Scientist: The target is a PaaI family thioesterase from Alphaproteobacteria: MTLTIEGLKADGWRELRSSGFTSAIGQVLFRTDRGGLEAGFIAPEGIGNDNAEGDMVHGGALMTFADIVLGFAASKAAQIAYCVTVQMNYQFAGSARIGQFVSCKAEVVRQTRSLVFMRGLIRVGDQDIGAVDALFKPIRSQ

The starting minibinder is: NPDVAEPIDLPDDLTEDEVEALLDELEDKLASAKERYKEAKGDPKRQKRLKRAINRLKDQIGAVYFFTGYDKRKRR

The predicted pose of the binder on its target:
């Protein structure tokens, strides 16, 4: 069966609202369960790399997805609308193809006064295709 | 302590009425903190604490709008 955005929404996923570059990789969806925040997207046409078939998702798009997910989760943890990425390390362990559902379960490792330490595994089905750790700085009112 | 802004509970499934009630509560707390800041003239320790509370309340209101998608134009 083919996953669709409508099917994911029927299964409790919600659209991550986006007005800028955040939408460049397609529509990111999220849900929160008792274990935390999970996000995913169905890899759309147009984000393939330059391989002969053009059907492998570009590593830059996977990094963008990781930044969106972990940044959103960091903002939720800090209760602040905006965070900036201070550092991100992405280990490419596997690939995704156009049309696949790419997901990440965000983990807050630690929250300090000025930083949120995040990590996650990027997955397609049961396969871990990437490992990410990242630091975010919430932009607080002054 | 009323001069400190507490963390809020912000689940993903708030209804529009619940979002409005939460915003009303936070806006009332912000207004109260601003009045107490004025009343604390001459008490720099209390003013510093209240300034932090004001800033946290502003951030919390912004977070409610951001995470819920509530249309600001509906507030009166």
């Amino acid at each position: 069966m083919t996953l669709t955005i409508e099917g994911l929404k029927a299964d409790g996923w919600r659209e991550l609202r986006s007005s800028g570059f955040t939408s460049a990789i397609g529509q990111v969806l999220f849900r929160t369960d008792r274990g935390g925040l999970e996000a995913g997207f169905i890899a759309p046409e147009g984000i393939g790399n330059d391989n002969a078939e053009g059907d492998m998702v570009h590593g830059g798009a996977l990094m963008t997805f990781a930044d969106i997910v972990l940044g959103f989760a960091a903002s939720k943890a800090a209760q602040i609308a905006y965070c900036v990425t201070v550092q991100m390390n992405y280990q490419f362990a596997g690939s995704a193809r156009i049309g696949q559902f790419v997901s990440c379960k965000a983990e807050v490792v630690r929250q300090t006064r000025s930083l949120v330490f995040m990590r996650g595994l990027i997955r397609v089905g049961d396969q871990d295709i990437g490992a990410v750790d990242a630091l975010f700085k919430p932009i607080r009112s002054q | 302590n009323p001069d400190v802004a507490e963390p809020i509970d912000l689940p993903d499934d708030l209804t529009e009425d619940e979002v409005e009630a939460l915003l009303d509560e936070l806006e009332d707390k912000l207004a109260s903190a601003k009045e107490r800041y004025k009343e604390a003239k001459g008490d720099p320790k209390r003013q510093k604490r209240l300034k932090r509370a004001i800033n946290r309340l502003k951030d919390q209101i912004g977070a409610v709008y951001f995470f819920t998608g509530y249309d600001k134009r509906k507030r009166r």

Colleague: Every structure and binding effect here is inferred by computation, not observed.

Scientist: Round one is N55Q, in the binder's second helix, where N55 rests against target S141 and Q142. How would you categorise it?

Colleague: As affinity-enhancing, by prediction, so it becomes the reference. Q55 lies against target R140 and hydrogen-bonds to the S141 backbone. Its extra reach may help, although binder D59 loses some contact with S141.

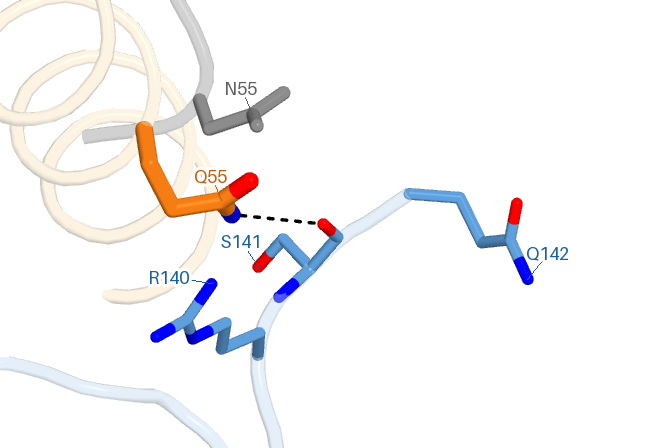
N55Q beside target R140, S141 and Q142, with the old side chain gray, the new one orange and target residues blue. In every panel, a dashed line is a polar contact in that particular model; the text follows the consensus of the predictions, so the two can differ.

Scientist: Next come P7V, Q60H and A63P. Loop residue P7 grazes target Q79; in the second helix, Q60 hydrogen-bonds to Q79, and A63 sits against Q79 and I80. What happens to binding?

Colleague: It is predicted to be badly impaired, with no reliable bound arrangement. Proline may disrupt the helix, but any of the three could be responsible.

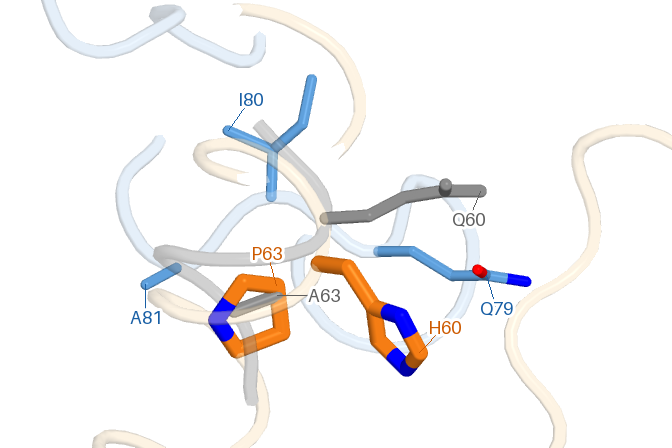
A63P and Q60H near target Q79, I80 and A81.

Scientist: R52H and Q60Y replace a helix arginine near target R113 and the glutamine bonded to target Q79. Does this variant hold on as well?

Colleague: No, far less well in the prediction, which cannot place it with confidence. Losing the glutamine's bond may outweigh any relief of charge repulsion.

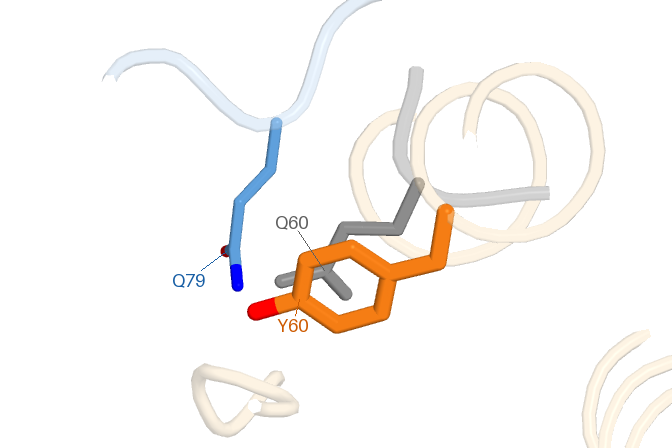
Q60Y beside target Q79.

Scientist: Binder D12, in a loop, hydrogen-bonds to target T32 and forms a salt bridge with K76. Briefly, what is the expected effect of D12H?

Colleague: It is expected to diminish binding sharply, and no dependable binding mode emerges. Histidine cannot keep the salt bridge, which this particular design may rely on.

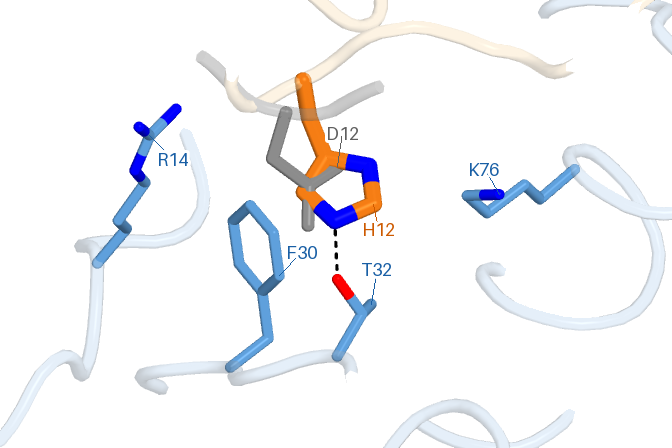
D12H among target R14, F30, T32 and K76.

Scientist: Now R52E with D59Q. R52 is near target R113, while helix residue D59 touches target I80 and bonds to the S141 backbone. Do they reduce the hold?

Colleague: Yes, the predicted hold is greatly reduced and the placement uncertain. Glutamate should suit a nearby arginine, so I suspect the loss of D59's short, charged hydrogen-bond acceptor.

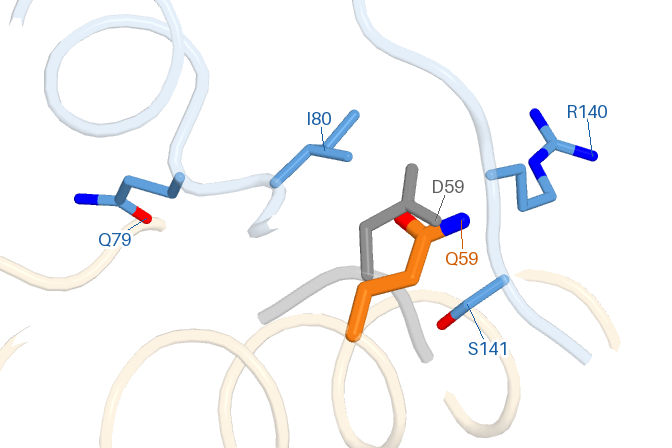
D59Q near target I80, R140 and S141.

Scientist: Take D12K, Q55N and A63D. The old residues contact target T32 and K76, R140 and S141, and Q79 and I80, respectively. Is binding gained or reduced?

Colleague: Much reduced, by prediction, and the binder sits differently. D63 forms salt bridges with target R14 and K76, K12 meets the like-charged R17, and N55 only brushes T32 and D33. The rearranged charges may pull the binder out of position.

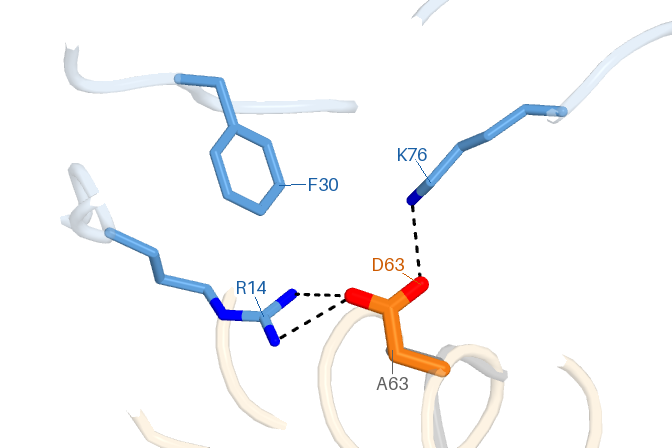
A63D with target R14, F30 and K76, the earlier binder superimposed on the variant's pose.

Scientist: How would you classify Q60E alone, at the hydrogen bond to target Q79?

Colleague: As strongly affinity-reducing in the model, with no convincing complex. Glutamate keeps the shape but adds charge and cannot donate a hydrogen bond, so the neutral amide seems to matter.

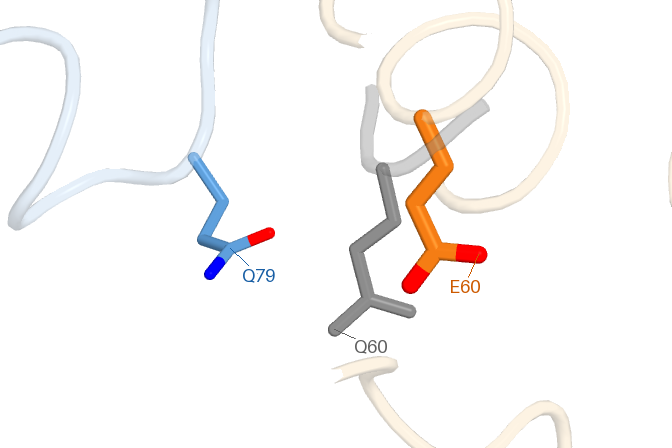
Q60E beside target Q79.

Scientist: Explain what A63W does, where alanine rests on target Q79 and I80.

Colleague: It severely impairs predicted binding. W63 keeps those neighbours and reaches target K76. Binder D12 gains contacts with R14 and T32 but loses its K76 salt bridge, while binder F66 and F67 lose touch with R17 and S75, respectively. The ring may unsettle this design's surrounding contacts.

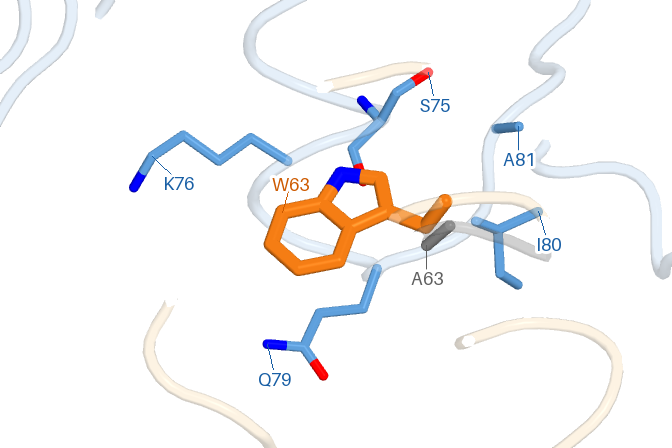
A63W against target S75, K76, Q79 and I80.

Scientist: Binder F67, late in the second helix, lies on target F72, S75 and K76. Does F67M hold on as well?

Colleague: No, it is predicted to hold less well. Methionine touches the same residues, though binder F66 loses its backbone bond to R17. A flat, rigid ring may fit this helical surface better.

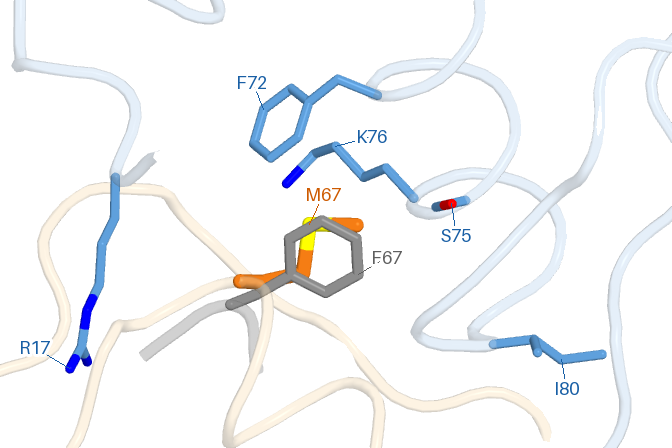
F67M against target F72, S75 and K76.

Scientist: What should we expect from A63G with F67S? The alanine touches target Q79 and I80, the phenylalanine F72, S75 and K76.

Colleague: Far weaker predicted binding, without a trustworthy pose. Both mutations remove nonpolar surface, and glycine may also loosen the helix.

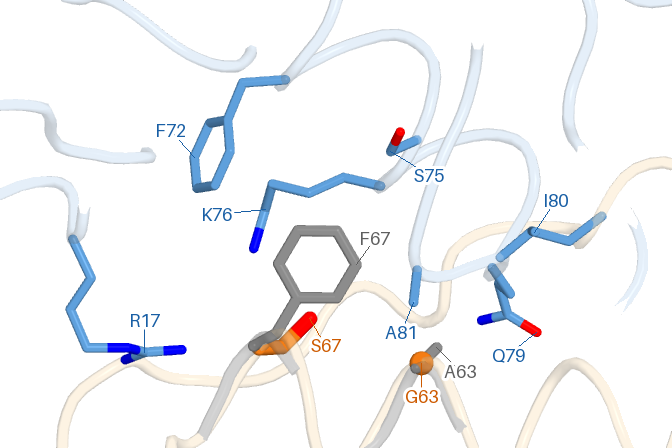
F67S and A63G overlaid on the earlier pose, near target F72, S75, K76, Q79 and I80.

Scientist: Next are P7K, A63Y and F66Y. P7 skims target Q79, and A63 meets Q79 and I80. Helix residue F66 contacts target F72 and A81, with a backbone bond to R17. Is the hold reduced?

Colleague: Yes, the modelled hold is weaker. K7 rests on Q79, Y63 extends to S75 and K76, and Y66 keeps F72 and A81. Losing the R17 bond and binder D12's salt bridge may outweigh the added packing.

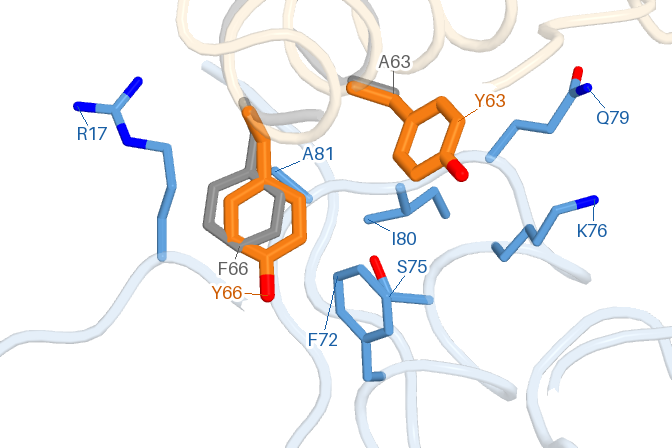
A63Y and F66Y near target F72, S75, K76, Q79, I80 and A81.

Scientist: Is binding gained or reduced with R52L, Y65H and F66Y? R52 neighbours target R113, Y65 has no lasting target contact, and F66 meets R17, F72 and A81.

Colleague: Greatly reduced, in the prediction. Neither L52 nor H65 engages the target consistently, and Y66 keeps phenylalanine's contacts. The contacts don't explain the drop.

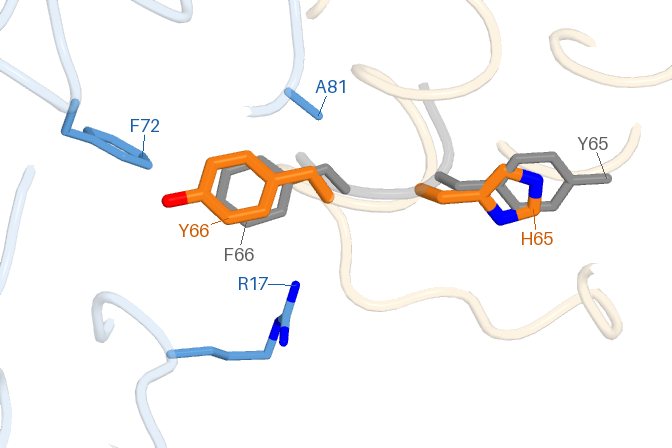
F66Y and Y65H with target R17, F72 and A81.

Scientist: Categorise F66H, F67L and G69R together. Both phenylalanines touch target F72, and G69, in the following loop, lightly contacts target R17.

Colleague: Strongly affinity-reducing, as computed, with no settled placement. A more polar residue at 66, the lost ring at 67 or a positive charge near R17 could each contribute.

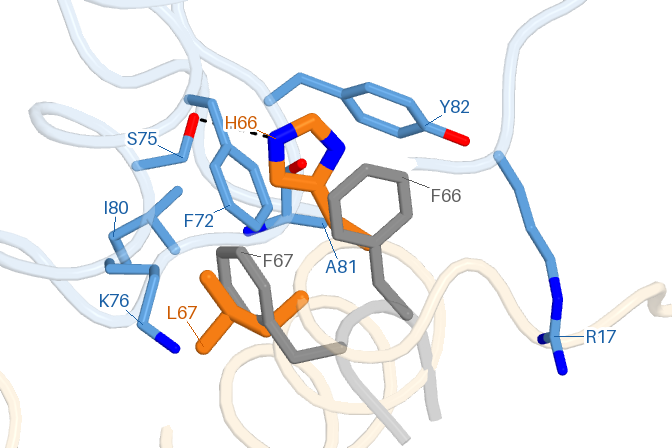
F67L and F66H near target F72, S75, K76 and A81.

Scientist: What do D12E, G62A and F66I do? D12 bonds to target T32 and K76, helix residue G62 grazes A81 and S141, and F66 meets R17, F72 and A81.

Colleague: They are predicted to impair binding heavily, leaving the pose unresolved. A longer acid, an added methyl or a branched side chain might each fit poorly; this round cannot separate them.

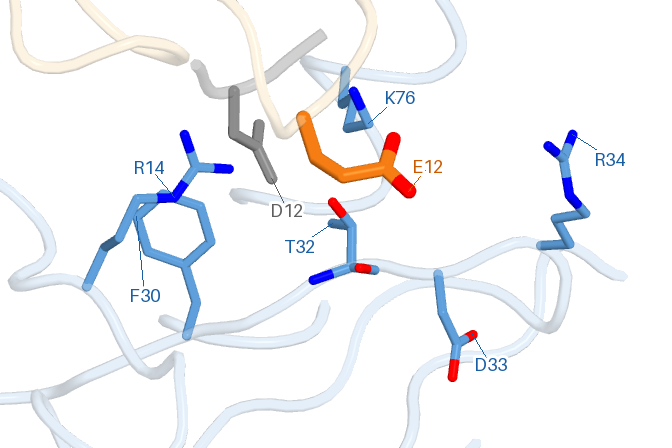
D12E near target R14, T32 and K76.

Scientist: With F66M alone changing that contact with target R17, F72 and A81, does the binder hold on as well?

Colleague: Yes, about as well by prediction, so the reference stays. M66 keeps only A81, while binder D12 gains bonds involving the backbone at target R14 and T32. An aromatic ring seems dispensable at 66.

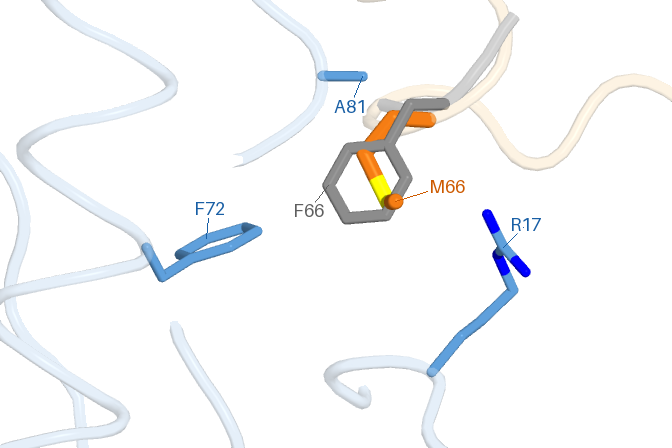
F66M near target R17, F72 and A81.

Scientist: In short, what is expected of R52F with D59P? R52 sits near target R113, and D59 engages I80 and S141.

Colleague: Binding is expected to fall steeply, and no credible pose appears. Proline removes the side chain that bonds to S141 and probably distorts the helix, though R52F may contribute.

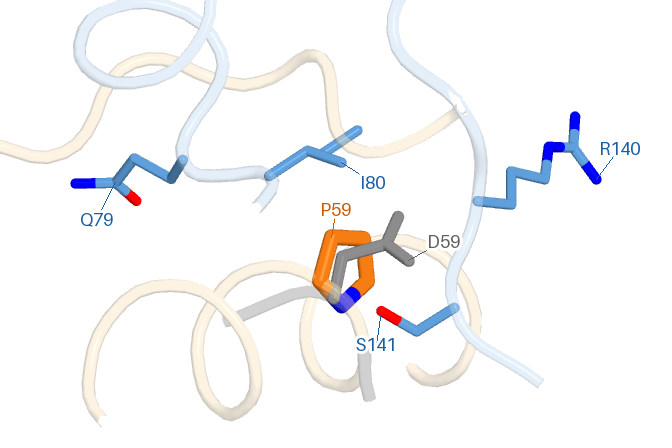
D59P overlaid on the earlier pose, near target I80, R140 and S141.

Scientist: Now D12H, Q55N and A63W. D12 bonds to target T32 and K76, Q55 contacts R140 and S141, and A63 touches Q79 and I80. Is the hold reduced?

Colleague: No, the predicted hold becomes firmer, and this is the new reference. H12 nestles among target R14, F30, R31 and T32, hydrogen-bonding to T32 and the G12 backbone. W63 covers target S75, K76, Q79 and I80 and bonds to the S75 backbone. N55 returns to S141 and Q142, and binder D59 regains its fuller contact with S141.

D12H and A63W each lowered predicted binding alone, so the combination matters. Perhaps the salt bridge that tryptophan disturbs is unnecessary once histidine anchors the loop, but the return to N55 could also contribute.

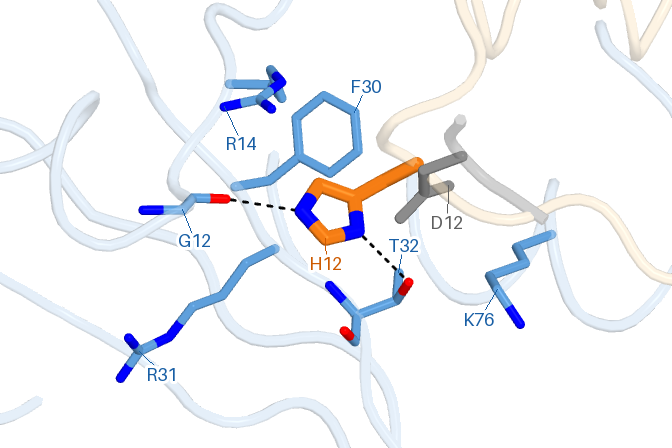
D12H among target G12, R14, F30, R31 and T32.

Scientist: Is binding gained or reduced with W63M and F66L? W63 spans target S75, K76, Q79 and I80, while F66 now touches F72, S75 and A81.

Colleague: Gained, by prediction, so both carry forward. M63 keeps S75, K76 and Q79, and L66 keeps F72 and A81. Binder K58 now reaches target S141, F67 trades F72 for T32, and binder R56 no longer sits near the like-charged R140. Smaller nonpolar side chains may let the helix settle better, though neither mutation can be credited alone.

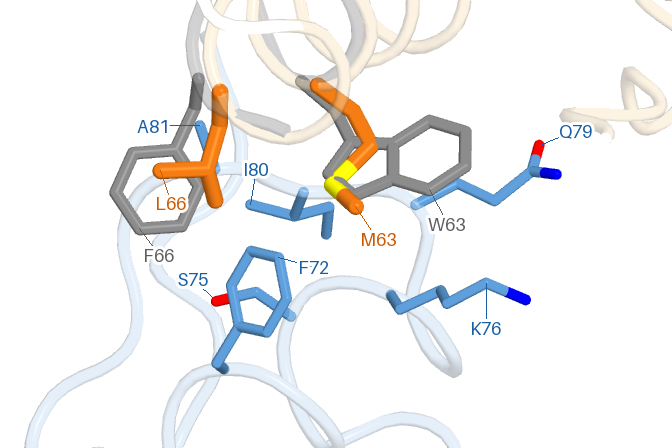
W63M and F66L against target F72, S75, K76, Q79 and A81.

Scientist: Which design is best overall?

Colleague: That last one, carrying D12H, A63M and F66L relative to the start. It is predicted to bind far better than the starting design, with a confidently modelled interface.

Its sequence is: NPDVAEPIDLPHDLTEDEVEALLDELEDKLASAKERYKEAKGDPKRQKRLKRAINRLKDQIGMVYLFTGYDKRKRR

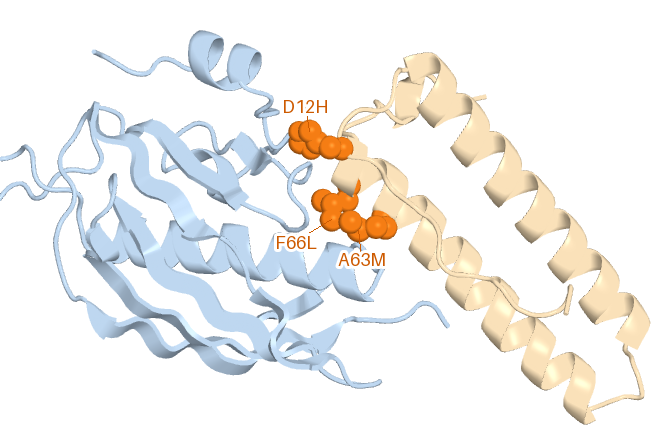
The final complex, with the target pale blue, the binder pale orange and side chains that differ from the start as orange spheres.

Scientist: So what does this target want from a binder?

Colleague: The predictions favor an intact helix with nonpolar side chains along target F72 to A81: methionine at binder position 63, leucine at 66 and phenylalanine at 67. Its polar contacts are best served by Q60 bonding to target Q79 and D59 to S141, although D59 was never changed alone. Either amide can work at 55, depending on context.

In the loop, they favor histidine at 12 against target R14 and F30 to T32, but only with accompanying changes, which here included a larger residue at 63. They disfavor an acid at 60 and, on evidence from combined mutations, helix prolines, stripping down 63 and 67, or swapping in lysine at 12 with aspartate at 63.